Researcher: A glutamate near the end of the target's last helix has heavy-chain residues of an antibody Fv gathered around it. The target is a HepT-like domain-containing protein from Eubacteriales.

Its sequence, possibly a single domain, is: MNKSEYIALKARIEYELRNIDLIEKALEKEGLFPKPVSSRISGLDIDSDIARRAIGSYLHDYYSAVEKIASHVCRATGEGMPKGDDWHHQLIFNMTLELNGLRPRLFSIELLNLLNEFRGFRHVFRNVYGINIDSKKEIALLRKLFKTSKLLRRDIAAFLSIMDEALL

The starting Fv is: VH: EVQLVESGGGLVQPGGSLRLSCAASGFTSSDRGIHWVRQAPGKGLEWVGWIRFSDGHADYADSVKGRFTISADTSKNTAYLQMNSLRAEDTAVYYCARRDGFLAYWGQGTLVTVSS VL: DIQMTQSPSSLSASVGDRVTITCRASQDISFSLAWYQQKPGKAPKLLIYSASLLQSGVPSRFSGSGSGTDFTLTISSLQPEDFATYYCQQNFLIQLTFGQGTKVEIK

Modeller: That glutamate is E165. Every structure and binding outcome here is a computed prediction, not a measurement. Numbering runs sequentially along each chain, without an antibody scheme. Binder positions are labelled heavy or light, and the other residues are the target's.

At the start, heavy G33, H35, W50 and R99 surround E165, while the light chain meets K10, E14, L17, R18 and D21, along with K150, R153 and R154. Each step is compared with the parent, the best design so far.

Researcher: How does heavy R99T affect the favourability of binding?

Modeller: It is predicted to be about unchanged, so the parent stays. In CDR-H3, the arginine forms salt bridges with D164 and E165, whereas threonine only grazes S161 and E165. Heavy R32 picks up a salt bridge to E165 and a hydrogen bond to S161, and light I94 packs against L168, which may compensate. Light S67 loses its hydrogen bond to D21.

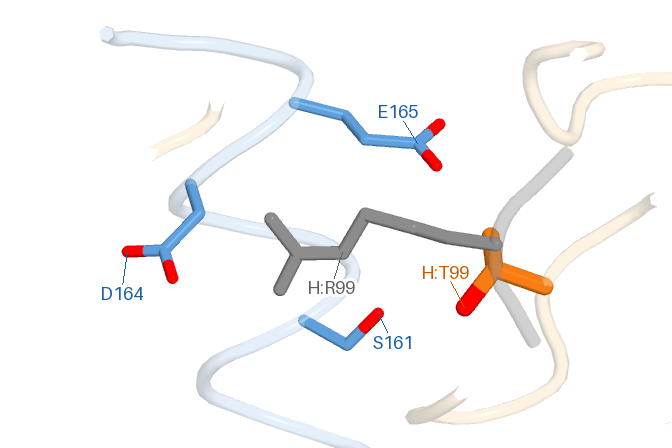
Heavy R99T beside S161, D164 and E165, with the old side chain gray, the new one orange and target residues blue. The close-ups each come from a single predicted structure, whose polar contacts are dashed; the text counts only contacts that most of the models share.

Researcher: Does light F31Y/L53R help or hurt?

Modeller: It hurts badly in the prediction, and no reliable bound arrangement emerges. In the parent, light F31 of CDR-L1 lies against L17, D21 and R153, and light L53 of CDR-L2 against K150, R153 and R154. An arginine could be repelled by that basic patch, or the added hydroxyl could fit poorly, but the pair cannot be separated.

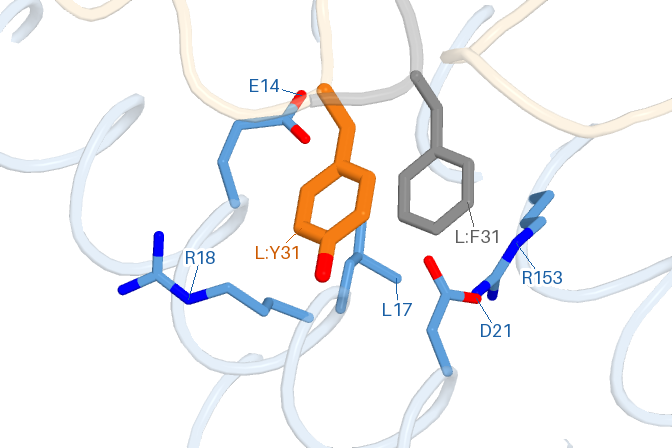
Light F31Y with target E14, L17, R18, D21 and R153.

Researcher: Rate heavy R32M: helpful, harmful or neutral?

Modeller: Harmful to predicted binding. This CDR-H1 arginine only brushes I162 and E165, but methionine keeps no stable contact, and the light S67 bond to D21 is lost too. A positive charge near the acidic end of the helix may be useful even without close contact.

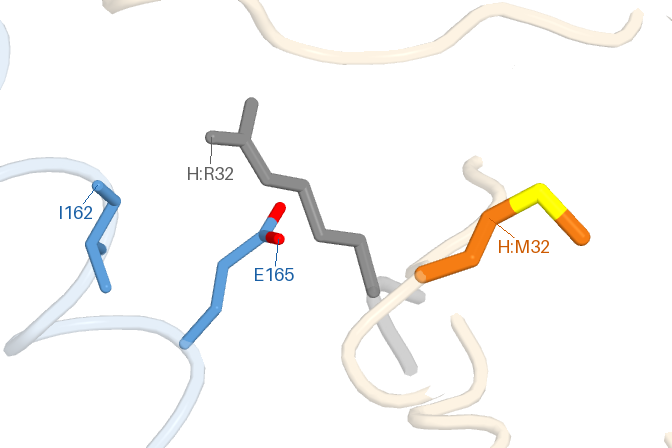
Heavy R32M with target I162 and E165.

Researcher: Does light Y49F raise binding?

Modeller: It does in the model, and this becomes the parent. The framework tyrosine hardly reaches R154, while phenylalanine packs against it. Removing the hydroxyl probably lets the ring settle against the arginine's long side chain. The gain comes even though light S67 loses its bond to D21.

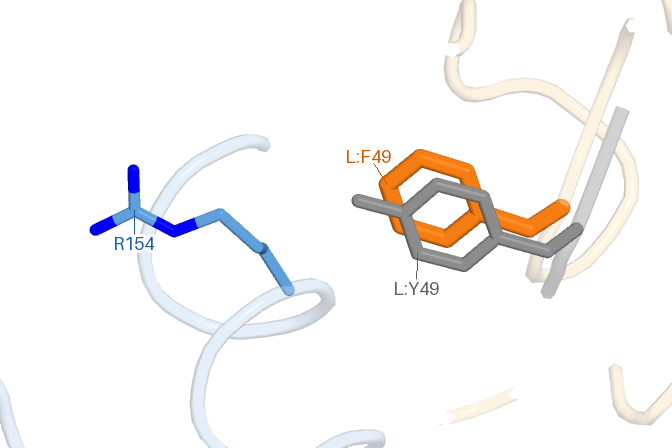
Light Y49F with target R154.

Researcher: What does heavy G101D do to complex formation?

Modeller: Complex formation is predicted to be strongly disfavoured. The CDR-H3 glycine hydrogen-bonds to S161 through its backbone, and with aspartate the Fv has no dependable placement. Pressing a carboxylate against the helix near A157 and A158 plausibly costs it water without supplying a good partner.

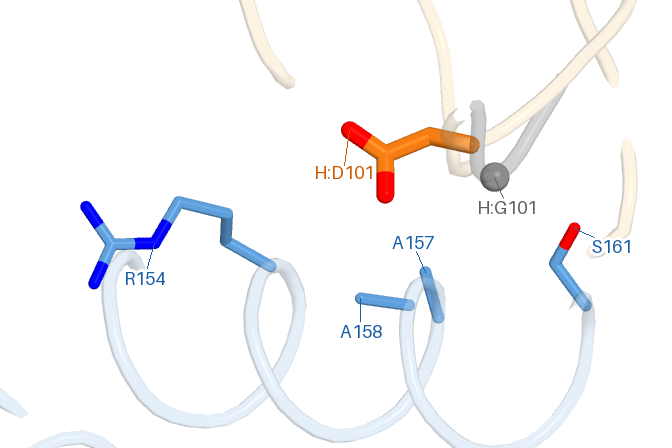
Heavy G101D with target R154, A157, A158 and S161.

Researcher: Imagine the parent with only heavy R99N. How does its affinity compare?

Modeller: Predicted affinity is far lower. The arginine here packs against S161 and E165 and pairs with D164, while asparagine yields no trustworthy complex. Losing the charge may contribute, but it cannot be the whole explanation, since threonine is tolerated in the starting design.

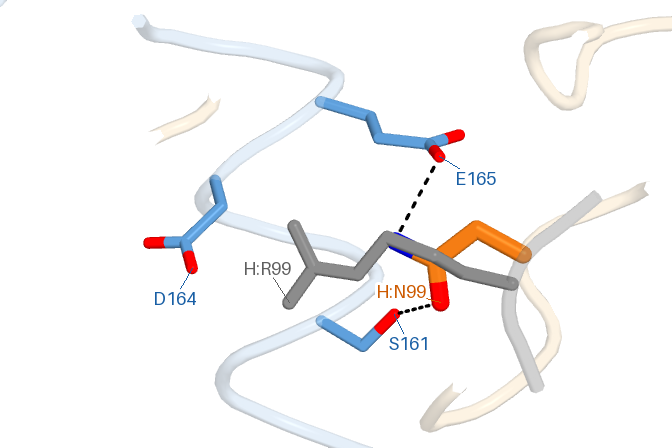
Heavy R99N with target S161, D164 and E165.

Researcher: How is binding affected by light F49Q?

Modeller: Its computed favourability falls sharply. Phenylalanine rests against R154, but glutamine only skims R154 and A157. Taken with the tyrosine result, this suggests that the position prefers a flat, nonpolar ring to a side chain with a polar tip.

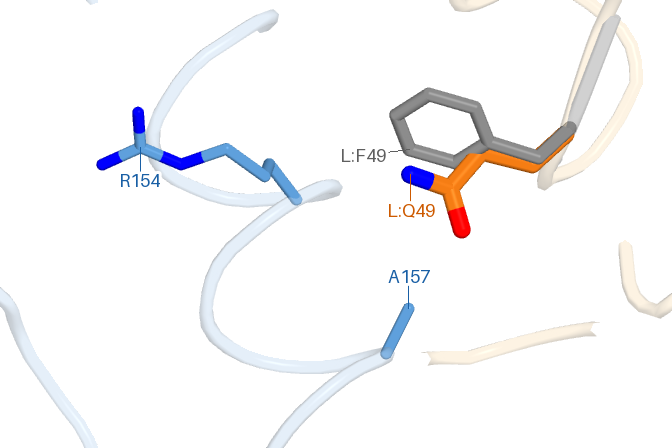
Light F49Q with target R154 and A157.

Researcher: Does light S32V help or hurt?

Modeller: It is predicted to hurt severely. This CDR-L1 serine makes only glancing contact with E14, and the valine variant has no credible docked position. So faint a contact does not explain the loss, though a branched, nonpolar side chain might crowd the loop.

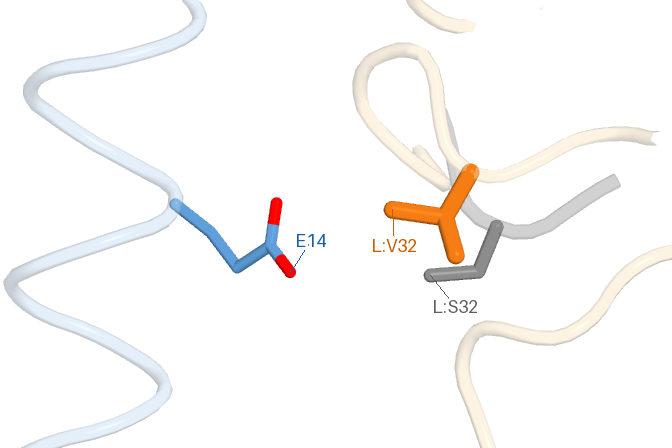
Light S32V with target E14.

Researcher: How would you rate light F92Y?

Modeller: It helps predicted binding and is carried forward. Both rings allow the same backbone hydrogen bond from CDR-L3 to K10. Elsewhere, heavy F102 gains packing against A157, while light F31 loses it with R153 and light L53 with R154. The interface seems to shift a little, but the contacts give no clear reason for the benefit.

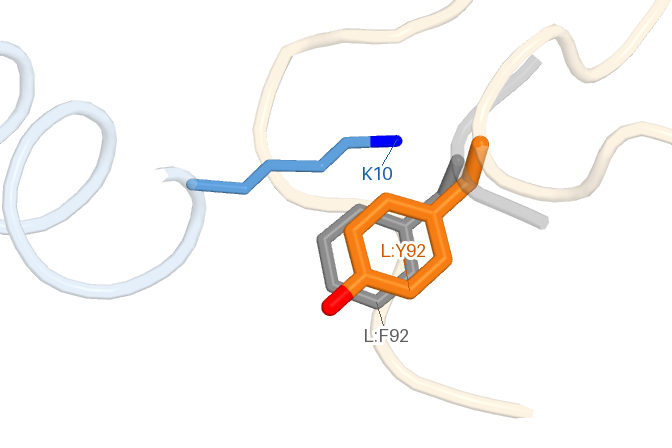
Light F92Y with target K10.

Researcher: Does heavy R32H together with light D28W raise binding?

Modeller: No, modelled binding drops steeply. Heavy R32 packs against I162 in this parent, whereas histidine scarcely meets I162 or E165. In CDR-L1, tryptophan lies against R18 but gives up the aspartate's salt bridge to it. Heavy F102 also loses A157, and light I94 loses D164 and E165. Both substitutions remove a charge complementary to the nearby target surface, and either could be responsible.

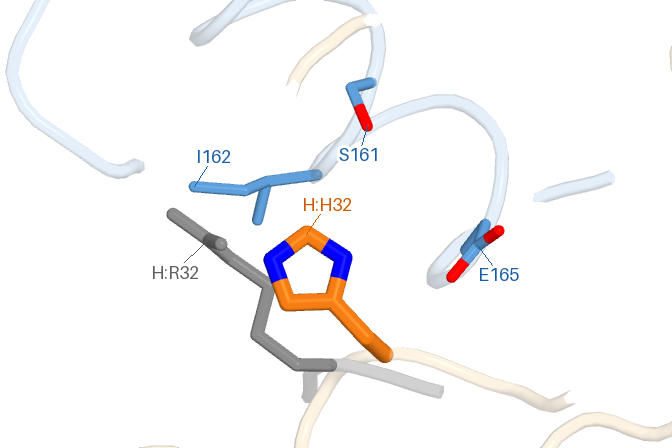
Heavy R32H with target S161, I162 and E165.

Researcher: What is the outcome of heavy D31L/G101P for complex formation?

Modeller: It is predicted to be favoured, and the pair enters the parent. Heavy P101 trades glycine's backbone bond to S161 for packing against A157 and A158. In CDR-H1, heavy D31 just brushes E165, and leucine has no lasting contact. Light L53 regains R154, while heavy G33 and H35 lose their hydrogen bonds to E165 and heavy R99 stops packing against S161.

Proline may suit the small, nonpolar alanines and stiffen the loop, and removing the aspartate may ease repulsion from E165. Neither substitution appears alone, so the credit belongs to the pair.

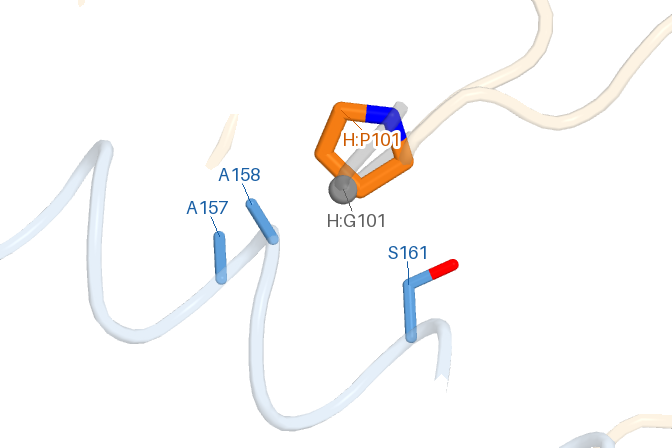
Heavy G101P with target A157, A158 and S161.

Researcher: Suppose the only difference from this parent is heavy P101D. How does affinity compare?

Modeller: It is expected to be much lower. Aspartate keeps contact with A158 but loses A157, and a new backbone bond from heavy D100 to S161 does not rescue it. Aspartate now fares poorly in place of both glycine and proline, suggesting that this patch resists a negative charge.

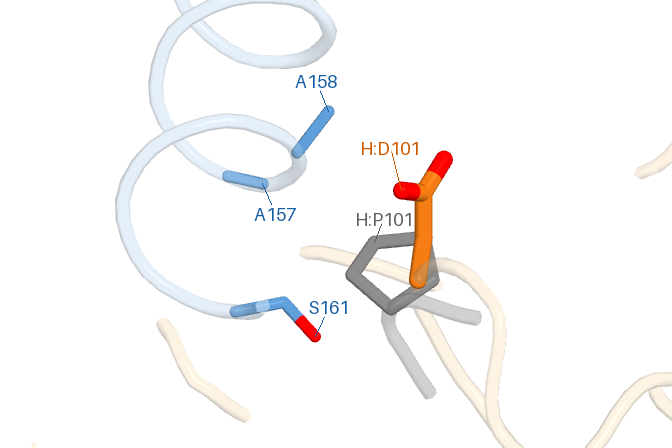
Heavy P101D with target A157, A158 and S161.

Researcher: What happens to the favourability of binding with light L53F?

Modeller: It goes down in the prediction. Leucine lies across K150, R153 and R154. Phenylalanine keeps K150 and R153 and reaches F146 and S149, but leaves R154. Light F49 also packs against K150, and the light L54 backbone hydrogen-bonds to it. The larger ring may draw the loop out of its preferred position, so added contacts need not mean a better fit.

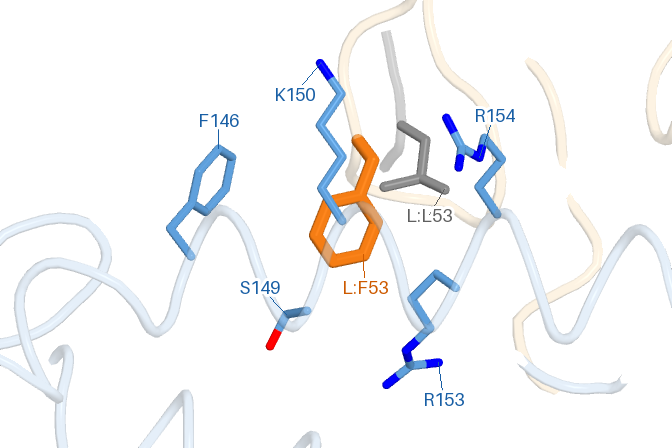
Light L53F with target F146, S149, K150, R153 and R154.

Researcher: Does light F31A help or hurt?

Modeller: The prediction is that it hurts. In this parent the ring spans L17, R18, D21 and R153, bridging two helices, while alanine holds none of them. The likely cost is the lost cover over the leucine and the aliphatic parts of the charged side chains.

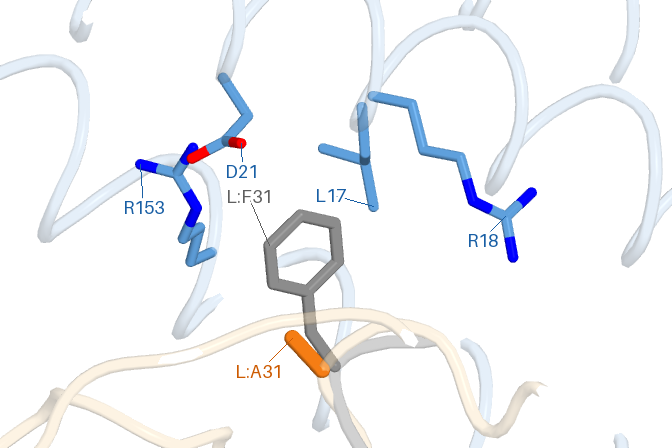
Light F31A with target L17, R18, D21 and R153.

Researcher: Is heavy R99S helpful, harmful or neutral?

Modeller: Very harmful to computed binding. The salt bridge to D164 disappears, serine makes only passing contact with S161 and E165, and heavy R32 comes away from I162. With threonine, heavy R32 gains contacts instead, so tolerance may depend on whether neighbours compensate. The parents differ too, which limits the comparison.

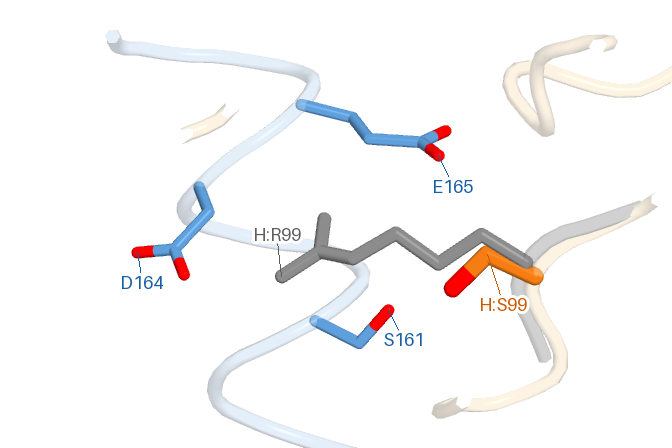
Heavy R99S with target S161, D164 and E165.

Researcher: Does heavy R52W raise binding?

Modeller: No, it lowers predicted binding, and the parent stays. The CDR-H2 arginine hydrogen-bonds to the backbone of E165, whereas tryptophan packs against E165 and A166. Heavy H35 regains its bond to E165, and heavy H57 bonds to the E165 backbone and packs against A166. These apparently do not replace what a positive hydrogen-bond donor offers at the acidic end of a helix.

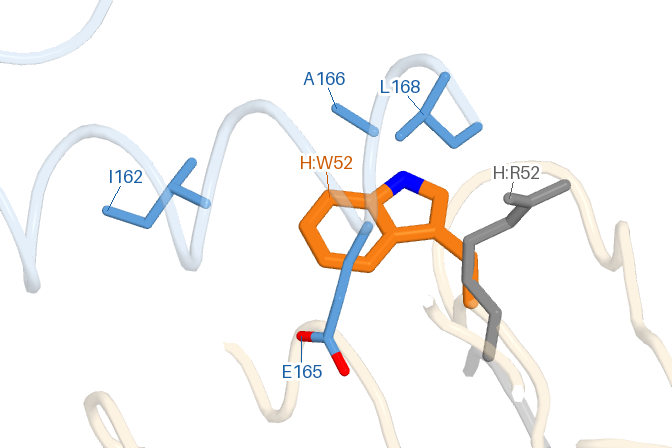
Heavy R52W with target I162, E165, A166 and L168.

Researcher: Which design is best overall?

Modeller: The one carrying light Y49F/F92Y and heavy D31L/G101P. It is predicted to bind far better than the start, with a confidently modelled interface.

Its sequence is: VH: EVQLVESGGGLVQPGGSLRLSCAASGFTSSLRGIHWVRQAPGKGLEWVGWIRFSDGHADYADSVKGRFTISADTSKNTAYLQMNSLRAEDTAVYYCARRDPFLAYWGQGTLVTVSS VL: DIQMTQSPSSLSASVGDRVTITCRASQDISFSLAWYQQKPGKAPKLLIFSASLLQSGVPSRFSGSGSGTDFTLTISSLQPEDFATYYCQQNYLIQLTFGQGTKVEIK

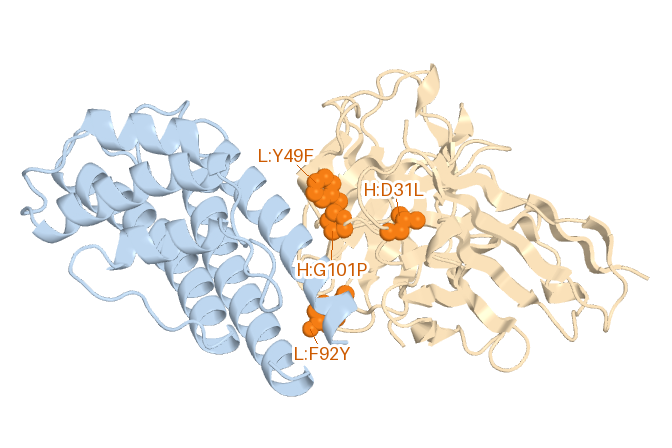
The whole final complex, with the target pale blue, the binder pale orange and side chains that differ from the start as orange spheres.

Researcher: What does this target want from a binder?

Modeller: At the acidic end of its last helix, the predictions favour arginines: heavy R32 pairing with E165, heavy R52 bonding to its backbone, and heavy R99 pairing with D164. Heavy W50 and light I94 add packing there. Over A157 and A158 they favour a compact, uncharged residue, with heavy P101 supported only in combination with heavy L31.

On the light chain, they favour nonpolar side chains laid against long charged ones: light F31 across L17, R18, D21 and R153, and light L53 across K150, R153 and R154. Phenylalanine is preferred at light 49, although its packing against R154 is not a firm feature of the final model. Light D28 supplies a countercharge for R18, light S30 rests against E14, and light Y92 meets K10.

The predictions argue against aspartate at heavy 101, asparagine or serine at heavy 99, methionine at heavy 32 and tryptophan at heavy 52. On the light chain, they disfavour alanine at 31, valine at 32, glutamine at 49 and phenylalanine at 53. Above all, they caution against trading a well-placed charge or a snug fit for mere bulk.